# Fitting a nanobody loop to an archaeal nucleotidyltransferase domain

Where a strand lies exposed beside a helix, a binder faces two chemical problems at once. It must line up with the strand's backbone hydrogen bonds, and it must fit its side chains to a surface that mixes greasy and charged groups. That was the situation on our target, a nucleotidyltransferase domain protein from Archaea.

The target sequence: MDKKQVREIEWLLKKIKMKYRDAKILLFGSRARGDYLESSDYDLLVLSDDFENMPFRKRLDEIYELVDRAVNVEIICLTHKEFNKRRNELSIIKEIAKEGLVV

The starting nanobody: QVKLQESGGGLVQPGESLTLSCAVSVRGFSNWNLGWYRQAPGKQREMVASISPDGSTDYLDSVKGRFTVSRDNTKNTVKLQMNSLKPEDTAIYYCNARLKSGGVLRAYWGQGTQVTVSS

This is the structural model for those sequences.
């Protein structure tokens, strides 16, 4: 795995994995495709069963608490079940399933 | 493409005032949470002031009564009025925009503007 694509956010990835021990994180968007600018945001999908029975707002509140440095991010938080259900739909989740890079 | 651009930083004497401004290029600006953070050398970044879509504000305790955050939804700007500045307010000040919508957290930052209050 080429870690250069996520070097600036390794601190965030570590914090996410410490908080959600089963976390699987996929990088998507321009950085996953390799057609990004240095100023481009980091598009992340965080998969964890810890989100089970947790409303989307609460998931985002918890993740936001981890983003305490100046980095531009767009983050989606799903359970593994939610991801597997949605990856077959016409949506961004299908594209992430095809092009996402596990980080 | 989301861009946040701060302006208004500079060097001032204790007791003086500065107004920071940030132009925020986002769709649906009125729905975003906006704020100002600062980072002094050797310290962690800290929230200084925030303003919600409904106009509700929150402030770091040490700046309450001295700083005022405001937003202009017609110009897509957020401002920080800083009065009675002290040397401990010296820092790089960052504009921040956050949106939690549709199951997605979006968070964007400006590059920062230096505020130096001489000691």
């Amino acid at each position: 795995m080429d870690k250069k694509q996520v070097r600036e956010i390794e601190w965030l990835l570590k914090k996410i994995k410490m908080k959600y021990r089963d976390a699987k994180i996929l990088l998507f968007g321009s950085r996953a495709r390799g057609d990004y600018l240095e100023s481009s945001d980091y598009d992340l999908l965080v998969l964890s069963d810890d989100f089970e029975n947790m409303p989307f707002r609460k998931r985002l509140d918890e993740i936001y608490e981890l983003v305490d440095r100046a980095v531009n991010v767009e983050i989606i938080c799903l359970t593994h079940k939610e991801f597997n259900k949605r990856r077959n739909e016409l949506s961004i989740i299908k594209e992430i399933a095809k092009e996402g890079l596990v980080v | 493409q989301v861009k946040l651009q701060e302006s208004g930083g500079g060097l001032v004497q204790p007791g003086e005032s500065l107004t920071l401004s940030c132009a925020v290029s986002v769709r649906g600006f009125s729905n975003w949470n906006l704020g100002w953070y600062r980072q002094a050398p050797g310290k962690q970044r800290e929230m200084v002031a925030s303003i919600s879509p409904d106009g509700s504000t929150d402030y770091l305790d040490s700046v309450k009564g001295r700083f005022t955050v405001s937003r202009d939804n017609t110009k897509n700007t957020v401002k920080l009025q800083m009065n009675s500045l002290k040397p401990e307010d010296t820092a790089i000040y960052y504009c921040n925009a956050r949106l939690k919508s549709g199951g997605v957290l979006r968070a964007y930052w400006g590059q920062g503007t230096q505020v130096t209050v001489s000691s």

All the structures and binding effects described here were computed, and none was measured. Residues are numbered sequentially along each chain, without an antibody numbering scheme.

In the starting model, the binder's CDR3 loop ran along the target strand from Val73 to Leu78 and reached across to the helix bearing Leu60, Asp61 and Tyr64. From the binder's framework, Tyr37 hydrogen-bonded to target Tyr64, while Arg45 and Trp109 met the target loop around Ala70. A script chose the substitutions, making each variant from the best design so far, the current lead.

## The helix face and the base of CDR3

The K100M variant was predicted to be a stronger binder than the starting design. In CDR3, Lys100 had touched target Leu60 and formed a salt bridge with Asp61. Methionine gave up the charge and lay against Leu60, Asp61 and Tyr64. An exposed salt bridge often earns little because water competes for both partners, so covering the helix with a flexible nonpolar chain was plausibly the better trade. This became the current lead.

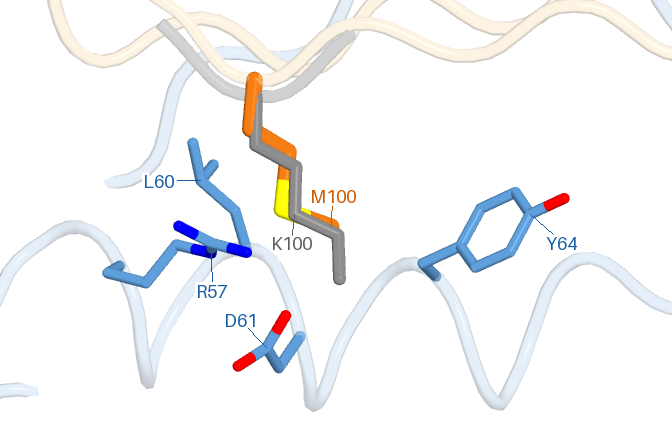
K100M beside target Arg57, Leu60, Asp61 and Tyr64, with the old side chain in gray, the new one in orange and target residues in blue. Here and below, any dashes link polar atoms that lie close in one sampled model; the text counts only contacts that most of the models share.

For L105V with Y108S, the computation gave much weaker binding. In the current lead, CDR3's Leu105 bridged the target's helix and strand, touching Leu60, Tyr64 and Ile75, and the binder's Tyr108 hydrogen-bonded to target Asp41 and Glu74. With both side chains shortened, the binder could not be placed reliably, so there were no new contacts to interpret.

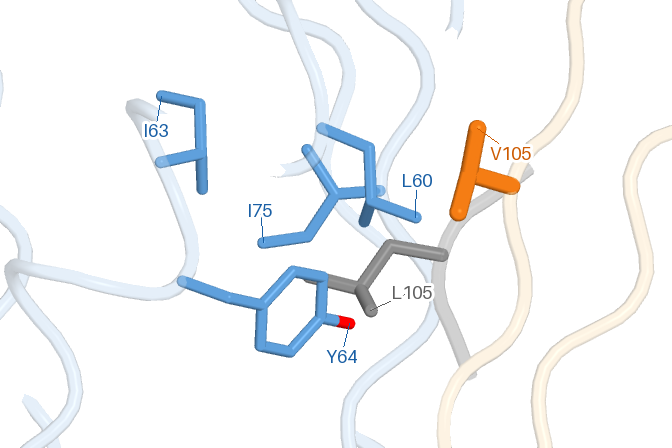
The L105V substitution with target Leu60, Ile63, Tyr64 and Ile75.

The variant carrying R98F and Y108W probably bound less strongly, according to the model. At the start of CDR3, Phe98 leaned on target Tyr64 as arginine had. The binder's Trp108 added contact with target Val73 but lacked tyrosine's hydrogen bonds to Asp41 and Glu74, and framework Tyr37 lost its bond to Tyr64. Extra aromatic surface apparently did not repay those polar losses.

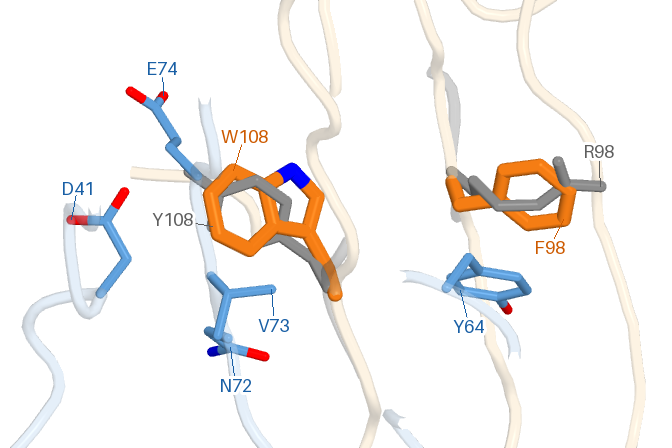
Y108W and R98F among target Asp41, Tyr64, Asn72, Val73 and Glu74.

The R98K and A107L variant was a stronger predicted binder than the current lead. The binder's Lys98 still rested on target Tyr64. Further along CDR3, Leu107 kept alanine's contact with Tyr64 and its backbone hydrogen bond to target Val73, and now also packed against Val67 and Val73. Filling that hydrophobic space may have outweighed a lost hydrogen bond from binder Asn96 to Tyr64, although the substitutions were not tested separately. Both were carried forward.

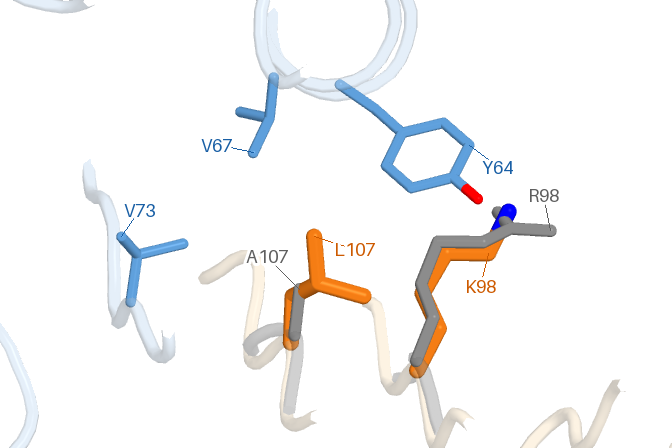
A107L and R98K with target Tyr64, Val67 and Val73.

The computed result for V104T with L107A was far weaker binding. In the middle of CDR3, Thr104 touched target Ile76 just as valine had. The binder's Ala107 held on to its backbone bond and to target Tyr64, but no longer packed against Val67 or Val73. That made the shorter side chain at 107 the likelier cause, without clearing the threonine.

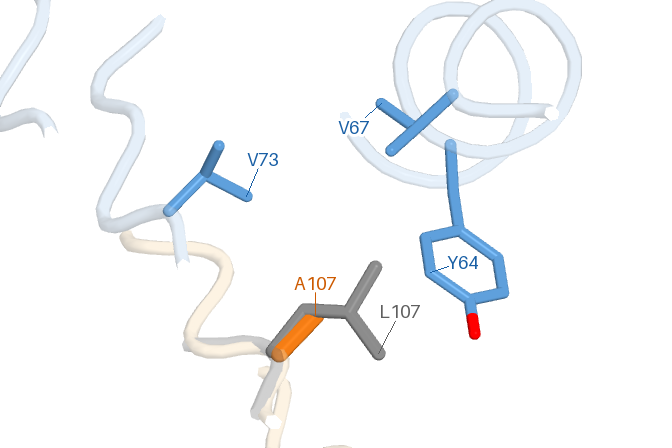
L107A facing target Tyr64, Val67 and Val73.

## The groove between helix and strand

The L105Y variant was expected to bind much less strongly. Tyrosine preserved leucine's contacts and extended to target Val67 and Val73, but the binder's own Leu107 lost its packing against Tyr64 and Val73. The two side chains seemed to compete for the same space, so the ring gained ground at its neighbor's expense.

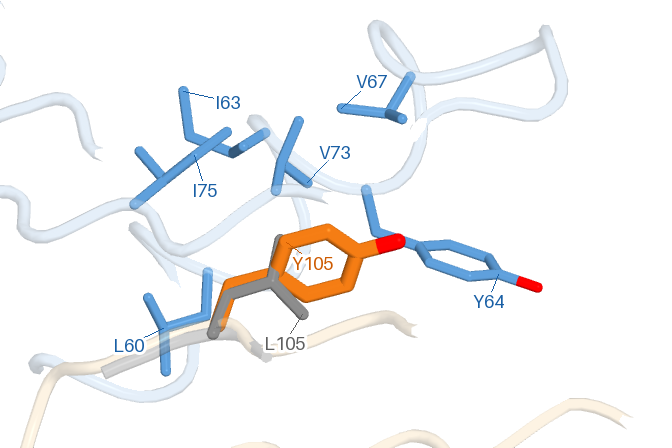
L105Y among target Leu60, Ile63, Tyr64, Val67, Val73 and Ile75.

The L105V variant was modelled as a far weaker binder than the current lead. Valine retained the backbone bond to target Ile75 and still touched Leu60 and Ile75, but fell short of Tyr64. The binder's Met100 also slipped off target Asp61. Because this substitution came alone, it suggested that leucine's reach across the groove mattered.

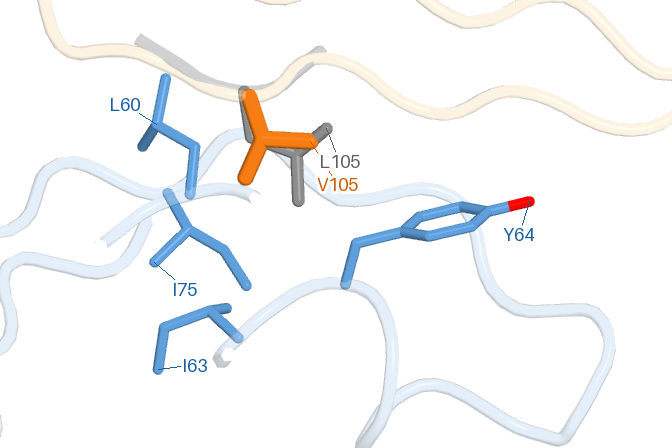
L105V next to target Leu60, Ile63, Tyr64 and Ile75.

For L105V with Y108F, the calculation returned much weaker binding. Here the binder's Val105 kept its backbone bond but packed only against target Leu60, and Met100 lost touch with target Arg57. The binder's Phe108 preserved the ring contacts, yet without a hydroxyl it could not hydrogen-bond to target Asp41 or Glu74. Valine alone had already been very costly, so the hydroxyl's value remained uncertain.

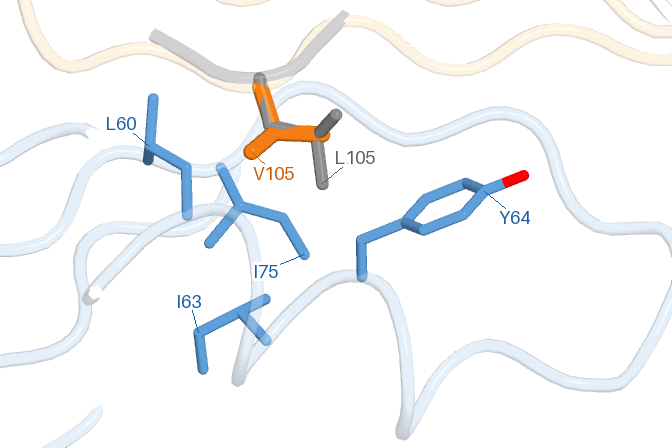
Target Leu60, Ile63, Tyr64 and Ile75 around the L105V substitution.

The variant combining M100I and L105I probably bound far less strongly, by the prediction. In the current lead, Met100 spread over target Arg57, Leu60, Asp61 and Tyr64, whereas isoleucine reached only Leu60. The binder's Ile105 kept the same partners as leucine. The visible loss was therefore at position 100, though branching next to the backbone might have fitted poorly at either site.

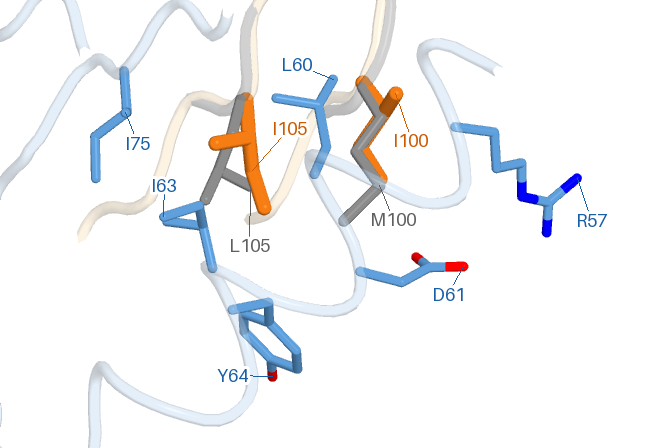
L105I and M100I with target Arg57, Leu60, Asp61, Tyr64 and Ile75.

## Along the strand edge

The G103P and V104T variant was predicted to be a stronger binder than the current lead. Gly103 in CDR3 had only grazed the target. Proline settled against target Phe56, Ile76 and Leu78 and made a backbone hydrogen bond with Cys77, extending the pairing along the strand. Its ring may also have steadied the loop. The binder's Thr104 touched target Glu74 as well as Ile76.

In exchange, binder Leu105 stopped packing against target Ile75, and Tyr108 let go of target Glu74. The new contacts lay mostly around proline, but the credit belonged to the pair, and both joined the current lead.

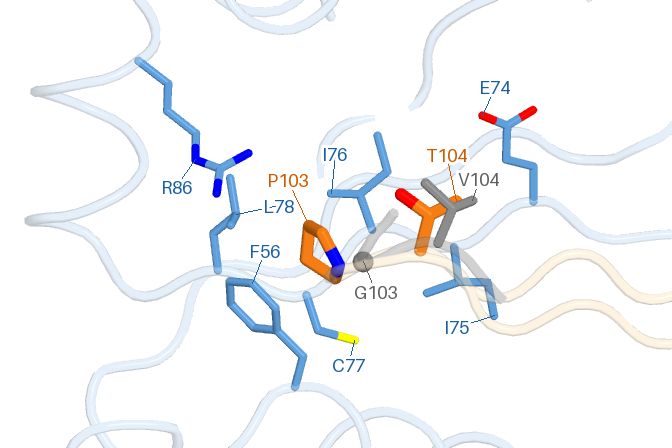
G103P and V104T beside target Phe56, Arg86 and the strand from Glu74 to Leu78.

Computed on this new background, L105Y gave weaker binding. Tyrosine picked up packing against target Ile63, Val67, Val73 and Ile75 while leaving Leu60. Meanwhile the binder's Leu107 lost contact with Tyr64 and Val67, and its Tyr37 lost the hydrogen bond to Tyr64. Once again, the larger ring appeared to crowd its neighbors.

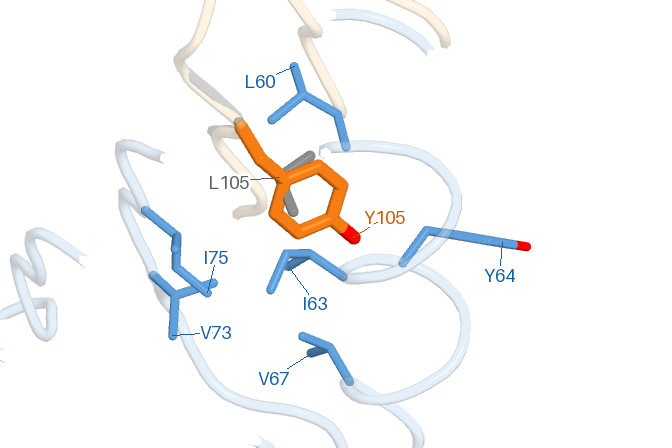
L105Y surrounded by target Leu60, Ile63, Tyr64, Val67, Val73 and Ile75.

The L107F and Y108R variant was expected to bind much less strongly. The binder's Phe107 added target Val71 and Val73 to leucine's packing partners. Its Arg108 replaced tyrosine's hydrogen bond to target Asp41 with a salt bridge and bonded to the Val73 backbone, and binder Asn96 regained its bond to Tyr64. These contacts did not explain the result. Strain from the ring or the cost of stripping water from arginine could only be guessed at.

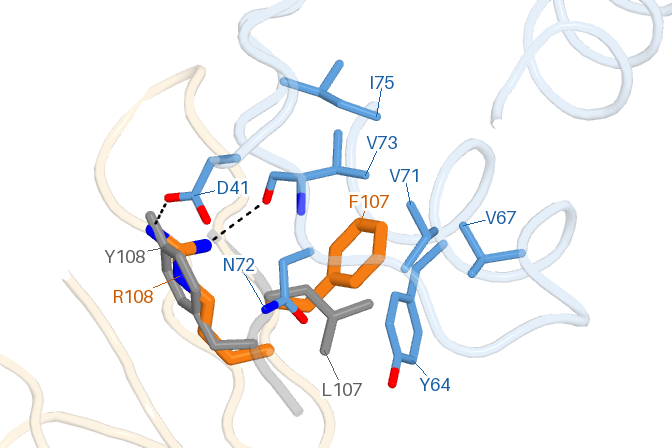
L107F and Y108R with target Asp41, Tyr64, Val67, Val71, Asn72 and Val73.

## CDR1, the CDR3 tip and its neighbors

The N31D variant was no different from the current lead in predicted binding. Neither asparagine nor aspartate at this CDR1 position made lasting contact with the target, so the added charge presumably had little to act on. The substitution was not kept.

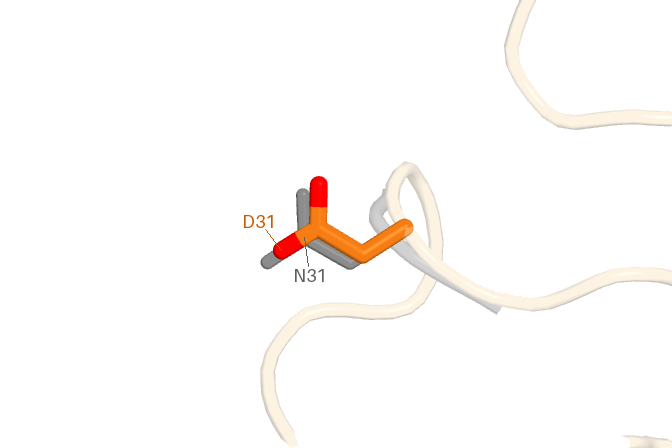
N31D on the binder, with no target residue near enough to be drawn.

For G102Y, the computation gave weaker binding. At the CDR3 tip, glycine had only brushed target Phe56 and Leu60. Tyrosine packed against Phe56 and hydrogen-bonded to target Arg86, and binder Tyr108 recovered its hold on Glu74. But the adjacent Pro103 lost target Phe56, Leu78 and its backbone bond to Cys77. Glycine's small size or backbone freedom may have been what allowed the proline to seat itself.

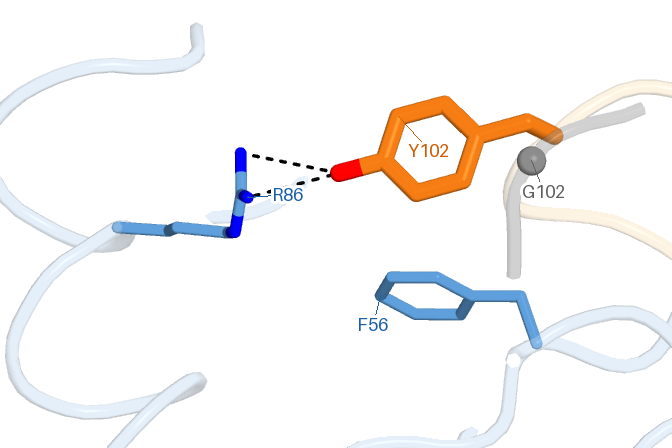
G102Y beside target Phe56 and Arg86.

The K98M and P103Y variant probably bound about as strongly as the current lead, in the model. The binder's Met98 took over lysine's contact with target Tyr64. Its Tyr103 kept proline's contacts, including the Cys77 bond, and reached target Arg86 and Ile93, while target Glu74 traded binder Thr104 for Tyr108. This patch seemed to have room for a large ring, but the pair brought no clear gain and was not adopted.

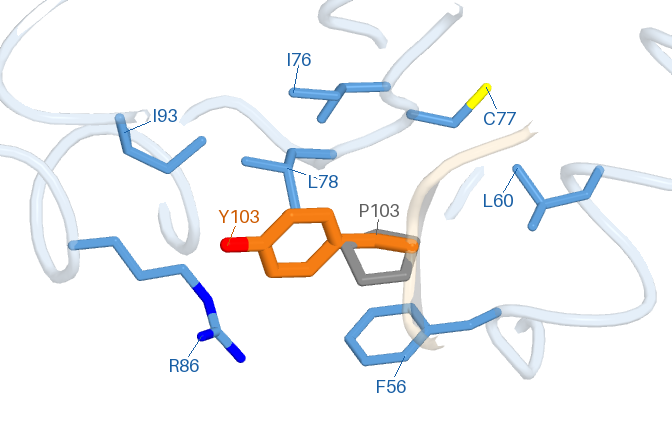
P103Y with target Phe56, Ile76, Cys77, Leu78, Arg86 and Ile93.

The P103Q and R106G variant was modelled as a weaker binder than the current lead. Glutamine retained proline's packing partners and backbone bond. CDR3's Arg106 had lain against target Glu74 and formed a salt bridge with it, whereas glycine scarcely met the strand. Losing that charge pair, perhaps along with some backbone stiffness, was the more likely explanation.

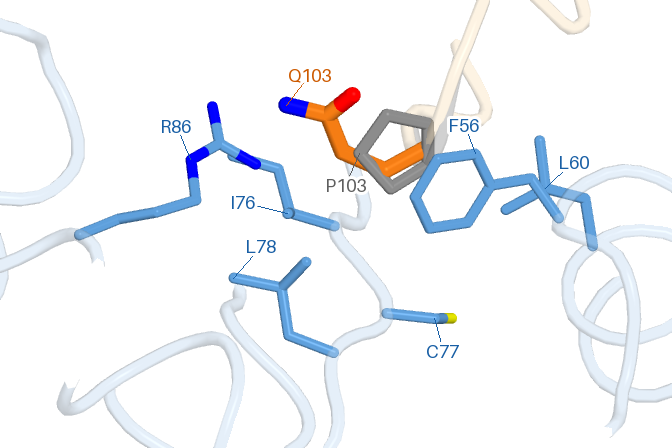
P103Q near target Phe56, Ile76, Cys77 and Leu78.

The computed result for K98I with T104M was essentially unaltered binding. The binder's Ile98 touched target Tyr64, like every residue tried there. Its Met104 kept target Ile76 but released Glu74, which binder Tyr108 engaged again. These small exchanges may have cancelled out, and the current lead stayed.

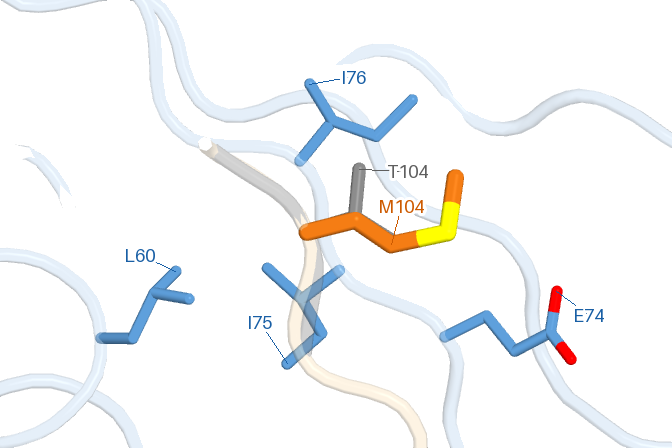
T104M alongside target Leu60, Glu74, Ile75 and Ile76.

The P103I and L107S variant was expected to bind far less strongly. The binder's Ile103 touched target Phe56, Ile76, Arg86 and Ile93, but lost Leu78 and the backbone bond to Cys77. Its Ser107 kept the backbone bond to target Val73 while giving up leucine's packing against Tyr64 and Val67. Both ends of the paired segment lost contacts, and either could have contributed.

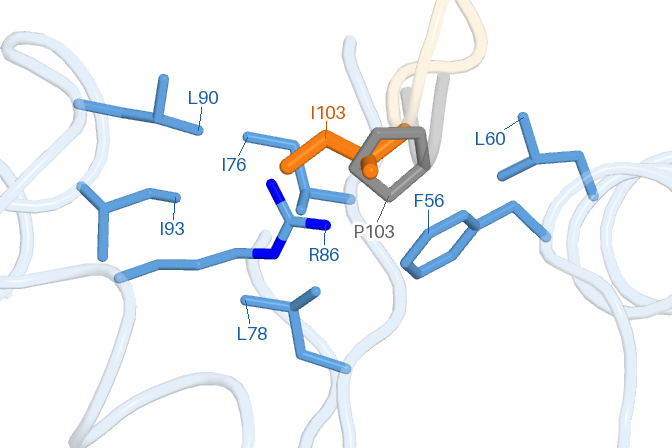
P103I among target Phe56, Ile76, Leu78, Arg86 and Ile93.

## The whole interface

The best design carried R98K, K100M, G103P, V104T and A107L, all in CDR3. It was predicted to bind far more strongly than the starting nanobody, and its interface was modelled with confidence.

Its sequence: QVKLQESGGGLVQPGESLTLSCAVSVRGFSNWNLGWYRQAPGKQREMVASISPDGSTDYLDSVKGRFTVSRDNTKNTVKLQMNSLKPEDTAIYYCNAKLMSGPTLRLYWGQGTQVTVSS

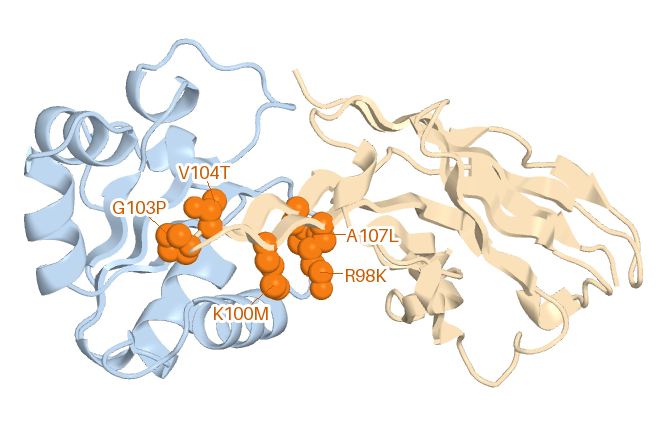
The final complex, with the target in pale blue, the binder in pale orange and the side chains that differ from the start as orange spheres.

So what did this target want? The predictions favored a CDR3 that paired with its strand, through backbone bonds from binder positions 103, 105 and 107 to target Cys77, Ile75 and Val73, with framework Tyr37, Arg45 and Trp109 in support. Toward the helix, they favored nonpolar side chains of the right length: methionine at 100 and leucine at 105 and 107. Single substitutions supported the first two choices, while the case for Leu107 rested on paired changes.

At the binder's tip, the models favored glycine at 102, followed by a residue such as proline or tyrosine that covered target Phe56, Ile76 and Leu78 and preserved the Cys77 bond. Opposite the target's acidic Glu74 and Asp41, they favored keeping Arg106 and Tyr108, though neither was changed alone. Binder positions 98 and 104 appeared more forgiving.

The predictions argued against shortening Leu105 or making it aromatic, against a bulky ring at 102 and, less directly, against isoleucine at 100 or a small or aromatic residue at 107. Above all, they favored side chains that filled their own part of the site without dislodging a neighbor.